The target was a bacterial DUF1579 domain-containing protein: MHEETGKEHQWLQGLVGNWSFEGECIMGPDQPPSRMSGAETVRALGDRWVICESTTPMPEMGTATNLLSLGFDPAKGKFVGTFMSSAMNALWVYEGTLDAGGTVLTLDTEGPSMTGEGRARYQDIIELKPSGERGFSSRIEMPDGQWVTFMTSTYVKKA

The starting design was an 87-residue minibinder: PKVRLKLRVKGEDYEKIKESDKETGDELLENLAREFVREVKKEIDIKAEDVESAEVEFEGLEVSDNLFHKQMTYVFFLYIIKKELEK

Structure prediction before any mutation:
């Protein structure tokens, strides 16, 4: 007998599938905003978790491979997960909430400060509408409390 | 016309930022950015929309060899500079 699952676990299952994505990312002072693209395979790990594996070409670096795990912890009342990239040493750890409409999952995490010595707040935002439209964005909290989006992408399910 | 801005931060100012907690360090960097904008405005009349890029470099030290950190430093500094120019 396993723990009960609910609507949050079911919501995550909507991500399952094979996707292509296109987006833009603010890269740096010597480059304009870069277009990026890639593929993602999302598979279920039972009915409680999803595992999202993606690849994206990187200028000058070849291909980055990324792994995102997502679940829901009823005891916390929060979505939970991790993110790893072949291009980074850091392990990103999430806690998140789904909006009242059931379309936007906001994942909170911490990462390197802009000054390099401390920690800063980041959010990764997953939108999944009942229609199947899917979006992703990343933003960082500025010292004045404003959030600045530095990456956005749109996902299309593969035929 | 588009402009590219670069602020060189003295090593001693970097050490103050590095030794500070996040809140204080962010304020120190923000103050440096504010002073930088003031100095730029003495020489040219620019608006936030004219700024193509804004980079910070710490004198005698690399800000980061890590690509993600370099990206976030750029995002941060560009935001602060444009915000100050909107005043």
């Amino acid at each position: 007998m396993h723990e009960e699952t609910g609507k949050e676990h079911q919501w995550l299952q909507g991500l399952v599938g094979n996707w292509s994505f296109e987006g833009e990312c603010i890269m740096g002072p010597d480059q304009p905003p870069s277009r990026m693209s890639g593929a993602e395979t999302v598979r279920a790990l039972g009915d409680r978790w999803v595992i999202c594996e993606s690849t994206t070409p990187m200028p000058e670096m070849g291909t980055a491979t990324n792994l995102l795990s997502l679940g829901f912890d009823p005891a916390k009342g929060k979505f939970v997960g991790t993110f790893m990239s072949s291009a980074m040493n850091a392990l990103w750890v999430y806690e998140g909430t789904l909006d009242a409409g059931g379309t936007v999952l906001t994942l909170d995490t911490e990462g390197p400060s802009m000054t390099g010595e401390g920690r800063a707040r980041y959010q990764d935002i997953i939108e999944l509408k009942p229609s199947g439209e899917r979006g992703f964005s990343s933003r960082i909290e500025m010292p004045d409390g404003q959030w600045v989006t530095f990456m956005t992408s749109t996902y299309v399910k593969k035929a | 016309p588009k402009v590219r801005l670069k602020l060189r931060v003295k090593g001693e100012d970097y050490e103050k930022i590095k030794e500070s907690d996040k809140e204080t360090g962010d304020e120190l960097l923000e103050n440096l950015a504010r002073e930088f904008v003031r100095e730029v405005k003495k020489e040219i009349d620019i608006k936030a929309e004219d700024v193509e890029s804004a980079e910070v470099e710490f004198e005698g030290l690399e800000v980061s060899d890590n690509l993600f950190h370099k990206q976030m430093t750029y995002v941060f500094f560009l935001y602060i500079i444009k915000k100050e120019l909107e005043k």

The site combined hydrophobic strand residues of the target, including Trp92, Tyr122, Met142 and Phe150, with loops around Pro29, Met88, Met114 and Asp144. The binder met it mainly through its second helix. All structures and binding changes here came from computation, and none was measured. Each trial edited the working design, the best so far, and was compared with it.

## Trial 1: Position 72

We began with Met72Ile in the binder's second helix, where methionine rested against the target's Tyr122 and Phe150. Predicted affinity was essentially unchanged, and the edit was set aside. Isoleucine kept both contacts and added the target's Ile140, but the binder's Val75 lost Phe150, perhaps an even trade.

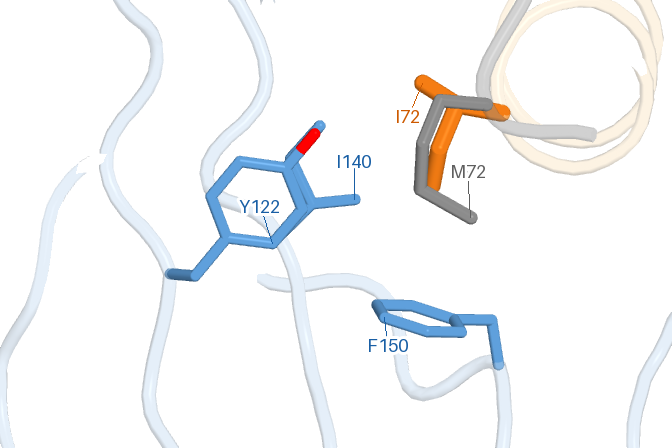
Met72Ile beside Tyr122, Ile140 and Phe150, with the old side chain gray, the new one orange and target residues blue. Only one of the repeated predictions is pictured each time, with dashes for its possible hydrogen bonds; the text counts only contacts that most of the models share.

## Trial 2: Position 72 again

Met72Val replaced the same methionine, against the same aromatic pair. The calculation strongly disfavored it, and it was dropped. No reliable pose emerged. Valine, one carbon smaller than isoleucine, may have been too short to fill this hydrophobic space.

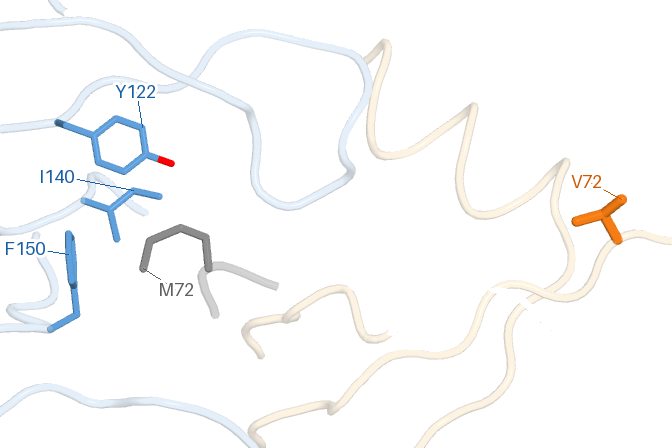
Met72Val, laid onto the earlier pose, with the target's Tyr122, Ile140 and Phe150.

## Trial 3: Positions 68, 74 and 75

Next came Phe68Trp + Tyr74Leu + Val75Thr. Phe68 had touched the target's Met88, Trp92, Pro112 and Tyr122; Tyr74 lay along Ile26, Gly28 and Pro29; Val75 met Ile26 and Phe150. Predicted affinity fell sharply, so the set was discarded. The complex could not be modelled confidently. Crowding, a lost ring or a buried hydroxyl could each have contributed.

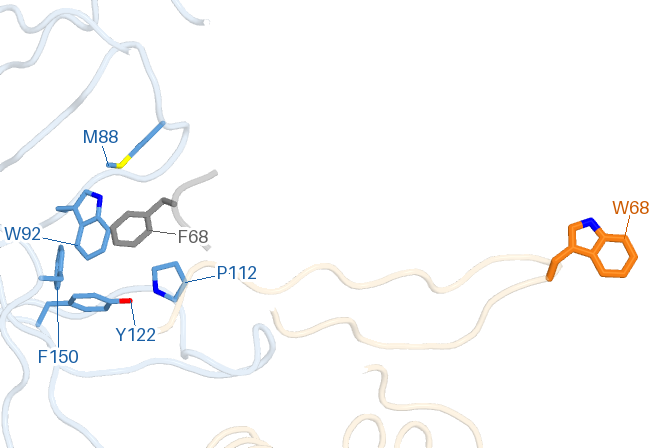
Phe68Trp, laid onto the earlier pose, among the target's Met88, Trp92, Pro112 and Tyr122.

## Trial 4: Position 55

Glu55Gly removed a side chain in the binder's third strand that leaned on the target's Pro29. It was predicted to diminish binding greatly and was not kept. The pose became uncertain. Glycine offers proline no side chain to rest against, and may also have loosened the strand.

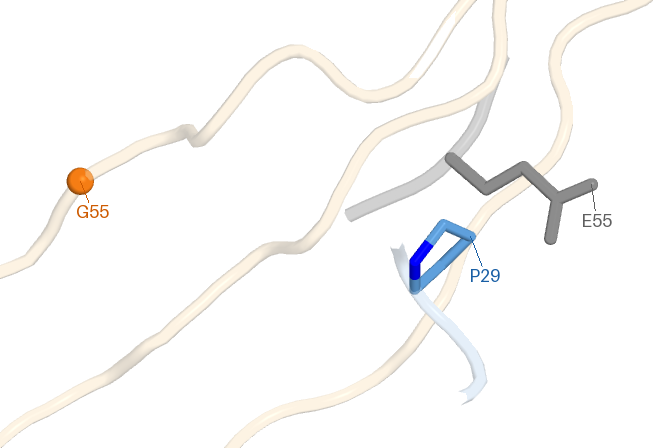
Glu55Gly, laid onto the earlier pose, beside the target's Pro29.

## Trial 5: Position 79

Tyr79His changed a second-helix ring that contacted the target's Met142, Asp144 and Val148 and hydrogen-bonded to Asp144. The variant was predicted to bind much worse and was dropped. It had no dependable pose, so perhaps the smaller ring gave too little support in this version of the binder.

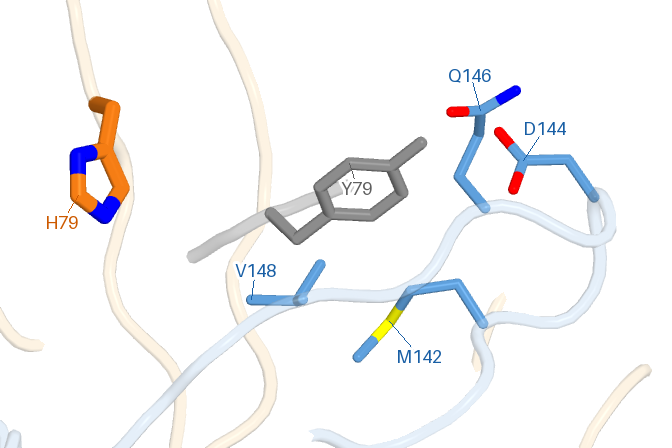
Tyr79His, laid onto the earlier pose, with the target's Met142, Asp144 and Val148.

## Trial 6: Position 55 again

Glu55Met returned to the glutamate beside the target's Pro29. The calculation had no real preference, and glutamate stayed. Methionine retained Pro29 and also reached Asp30. Taken with glycine, this suggested that having a side chain mattered more here than its charge.

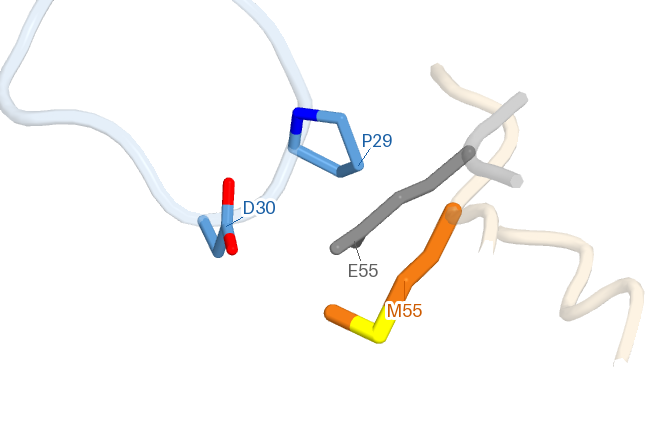
Glu55Met near the target's Pro29 and Asp30, with the old binder laid onto the new pose.

## Trial 7: Positions 18, 26 and 29

In Lys18Glu + Asp26Asn + Leu29Ile, the original residues respectively grazed the target's Glu117, touched Pro143 and touched Thr115. Predicted affinity held level, and none was adopted. Asn26 hydrogen-bonded to Thr115 and Ile29 still met it, while Glu18 had no lasting partner. The binder's Ile17 and Lys22 lost their contacts, possibly offsetting the new bonds.

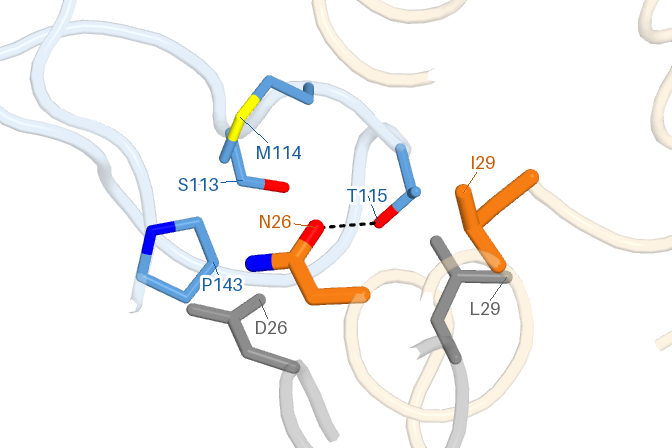
Asp26Asn and Leu29Ile near the target's Thr115 and Pro143.

## Trial 8: Position 26

Asp26Tyr altered only the first-helix aspartate next to the target's Pro143. It was predicted to bind about equally well and was left behind. Tyrosine spanned Thr115 and Pro143, while the binder's Lys22 traded contact with Ala120 for a hydrogen bond to Arg119's backbone. This edge apparently had room for a ring without rewarding it.

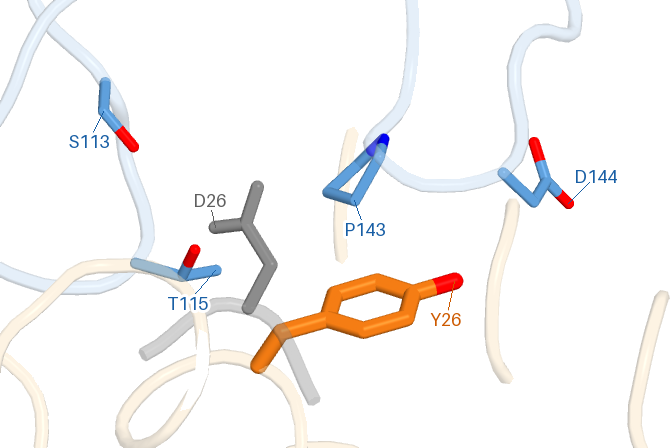
Asp26Tyr with the target's Thr115 and Pro143.

## Trial 9: Position 79 again

Tyr79Leu replaced the tyrosine that covered the target's Met142 and Val148 and bonded to Asp144. It was heavily disfavored by the calculation, so tyrosine remained. No trustworthy pose was found. Leucine has neither a flat ring nor a hydrogen-bond donor in its side chain, and either loss could have mattered.

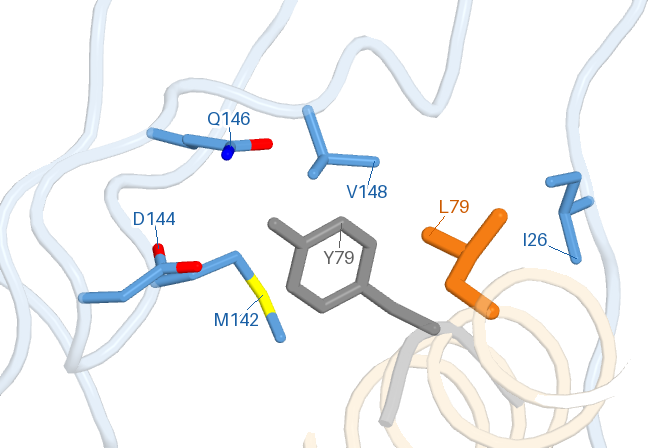
Tyr79Leu with the target's Met142, Asp144 and Val148.

## Trial 10: Positions 18, 73 and 76

Then came Lys18Asp + Thr73Phe + Phe76Tyr. Lys18 had brushed the target's Glu117, Thr73 had hydrogen-bonded to Met114's backbone, and Phe76 had lain against Met114, Met142 and Pro143. Predicted affinity increased greatly, and this became the working design.

Phe73 rested on Thr115, Tyr76 added Thr115 to its former partners, and Asp18 made no steady contact. Farther away, the binder's Glu52 and Ala54 formed backbone hydrogen bonds with the target's Gln31 and Pro29, while Ile17 and Lys22 let go. The binder may have settled differently overall, and no single edit could be credited.

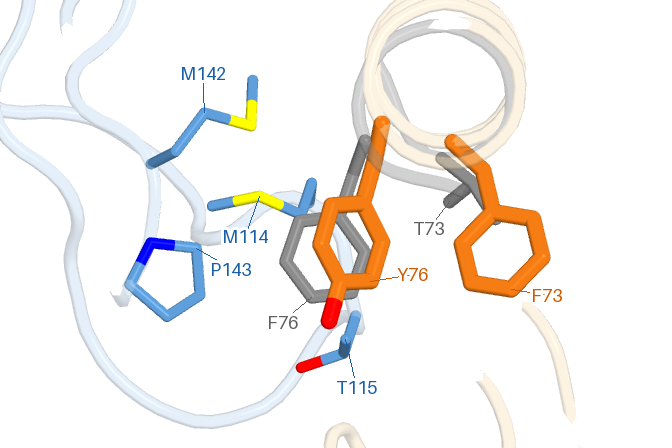
Phe76Tyr and Thr73Phe with the target's Met114, Thr115, Met142 and Pro143.

## Trial 11: Position 73

Phe73Ser removed the new ring from the target's Thr115. This was predicted to boost binding, and it was carried forward. Serine restored the hydrogen bond to Met114's backbone. The binder's Gly25 and Asp26 gained bonds to Glu117 and Ser113, although Ser53 lost its bonds to Pro29 and Asp30. Removing the rigid ring may have let the target loop sit closer.

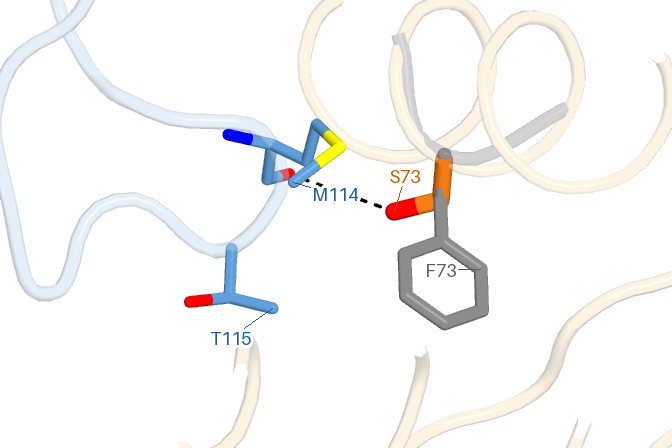
Phe73Ser beside the target's Met114 and Thr115.

## Trial 12: Positions 26, 53 and 72

Asp26Ser + Ser53Glu + Met72Val followed. Asp26 now hydrogen-bonded to the target's Ser113 and Thr115, Ser53 touched Asp30, and Met72 met Met114 and Phe150. The combination was predicted to bind far worse and was discarded.

Ser26 only skimmed Thr115, Glu53 had no stable contact, and Val72 touched Met114, Tyr122 and Ile140 but not Phe150. The third strand's backbone bonds to Pro29 and Gln31 also vanished. Valine was suspect from trial 2, but the lost Asp26 bonds or repulsion between Glu53 and the target's Asp30 could have contributed.

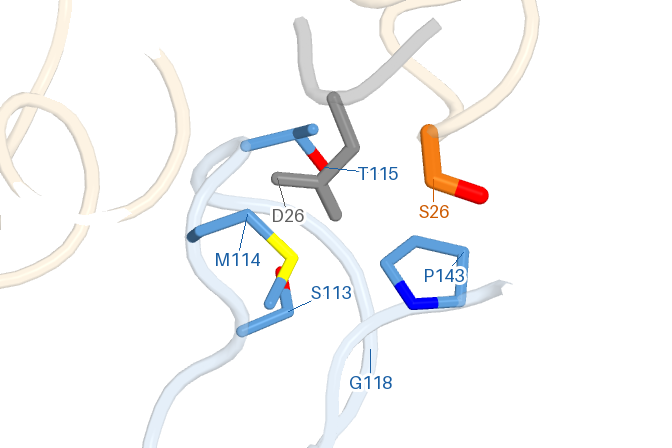
Asp26Ser near the target's Ser113, Met114 and Thr115.

## Trial 13: Position 66

Asn66Lys changed a second-helix residue with no consistent target contact. The calculation favored it, making this the working design. Lysine had no steady partner either. Nearby, the binder's Ser64 gained a hydrogen bond to the target's Asn89, and Val63 shifted from Thr115 to Gly116. The effect was presumably indirect, and the contacts did not clearly explain it.

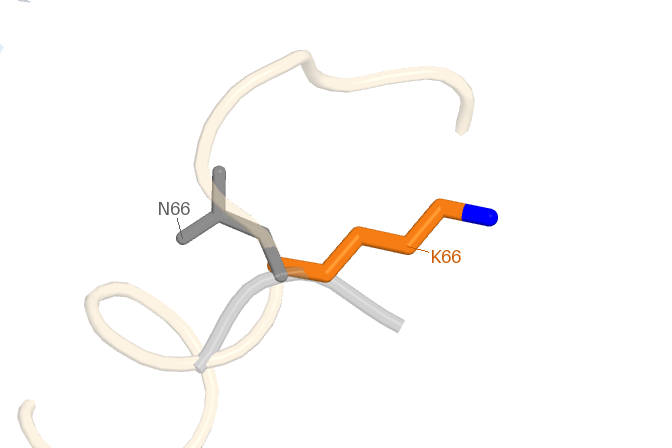
Asn66Lys, with no target residue close enough to draw.

## Trial 14: Position 53

Ser53Tyr enlarged a strand residue that only just reached the target's Pro29. Predicted affinity hardly moved, and serine stayed. Tyrosine lay against the proline, as aromatic rings often do, but the binder's Tyr74 lost its hydrogen bond to Pro29's backbone, perhaps cancelling the benefit.

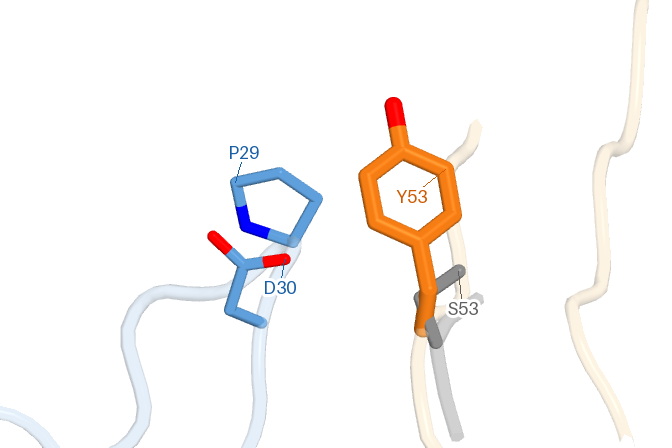
Ser53Tyr beside the target's Pro29 and Asp30.

## Trial 15: A glutamine at 72

Met72Gln put an amide where methionine touched the target's Met114 and Phe150. The calculation was indifferent, and methionine was retained. Glutamine kept both partners, and the binder's Glu30 picked up Met114 and Pro143. With isoleucine also tolerated, sufficient size seemed more important than a purely hydrophobic side chain.

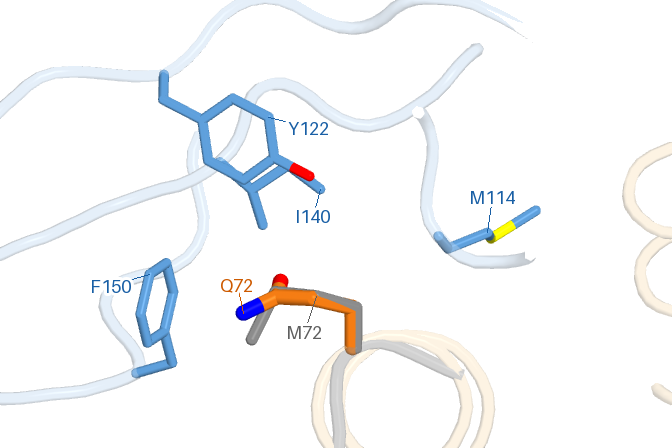
Met72Gln with the target's Met114, Tyr122, Ile140 and Phe150.

## Trial 16: A histidine at 79

Tyr79His was tried on the updated binder, whose tyrosine touched the target's Met142, Asp144, Gln146 and Val148 and bonded to Asp144. Predicted affinity stayed about the same, and the edit was not adopted. Histidine preserved all these interactions, though the binder's Ser64 lost its bond to Asn89. The contrast with trial 5 suggested that a better-supported interface could accommodate the smaller ring.

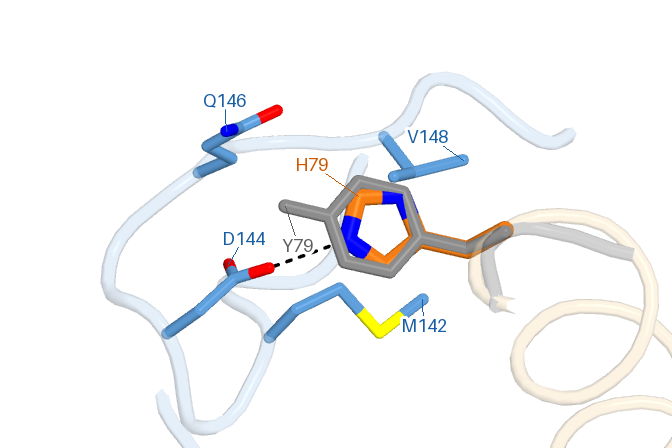
Tyr79His with the target's Met142, Asp144, Gln146 and Val148.

## Trial 17: Position 73 again

Ser73Met replaced the hydroxyl bonded to the backbone of the target's Met114. It was predicted to bind much as before, so serine remained. Methionine lay against Met114 and Thr115 instead, while the binder's Val63 and His69 lost their links to Gly116. The hydrogen bond seemed replaceable by flexible packing.

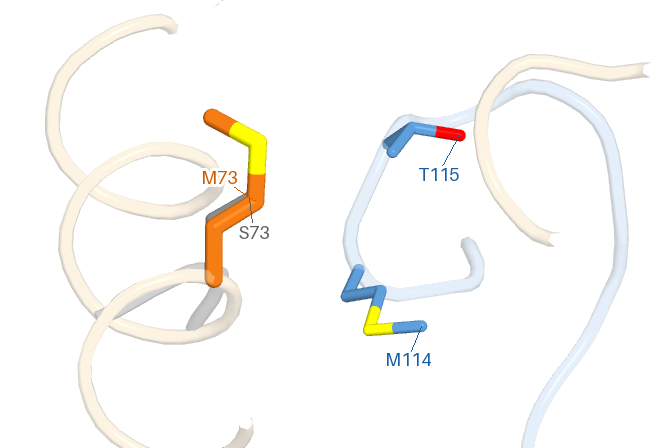
Ser73Met beside the target's Met114 and Thr115.

## Trial 18: Positions 52, 65 and 72

In Glu52His + Asp65Leu + Met72Phe, Glu52 had lightly touched the target's Gln31, Asp65 had met Met88 and hydrogen-bonded to Asn89 and Ala90, and Met72 had contacted Met114 and Phe150. Predicted affinity decreased steeply, and the set was dropped. No convincing pose emerged. Losing Asp65's polar bonds or crowding position 72 were plausible causes, but neither was tested alone.

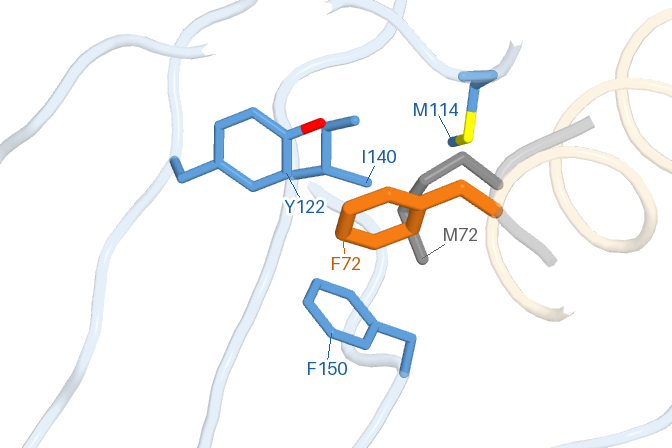
Met72Phe with the target's Met114, Tyr122, Ile140 and Phe150.

## What the target wanted

The best design came from trial 13. It differed from the start by Lys18Asp + Asn66Lys + Thr73Ser + Phe76Tyr and was predicted to bind far better, with a confidently modelled interface.

Its sequence was: PKVRLKLRVKGEDYEKIDESDKETGDELLENLAREFVREVKKEIDIKAEDVESAEVEFEGLEVSDKLFHKQMSYVYFLYIIKKELEK

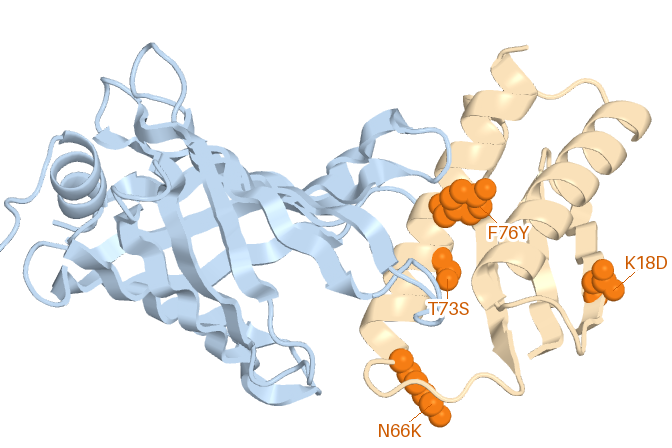
The final complex, with the target pale blue, the binder pale orange and side chains changed from the start as orange spheres.

The predictions favored a second helix presenting broad nonpolar surfaces: Phe68 against the target's Met88, Trp92 and Tyr122, Tyr74 along Ile26 to Pro29, Val75 against Ile26 and Phe150, and Tyr76 over Met114, Met142 and Pro143. These positions were edited only in groups, leaving their individual requirements uncertain.

Single edits were more informative. Binder position 72 suited methionine, isoleucine or glutamine. Position 79 suited a ring able to hydrogen-bond to the target's Asp144, with tyrosine more dependable than histidine. Serine was favored over phenylalanine at 73, with methionine comparable to serine, and lysine over asparagine at 66. Position 55 accepted either long side chain tried against Pro29.

Around this core, the favored design tied down the target's loops, with the binder's Asp26 bonded to Ser113 and Thr115, Asp65 to Asn89 and Ala90, Ala54's backbone to Pro29, and Lys83 in a salt bridge with Asp144. The predictions argued against valine at 72, glycine at 55 and leucine at 79, and more tentatively against stripping out the polar bonds at 26 and 65.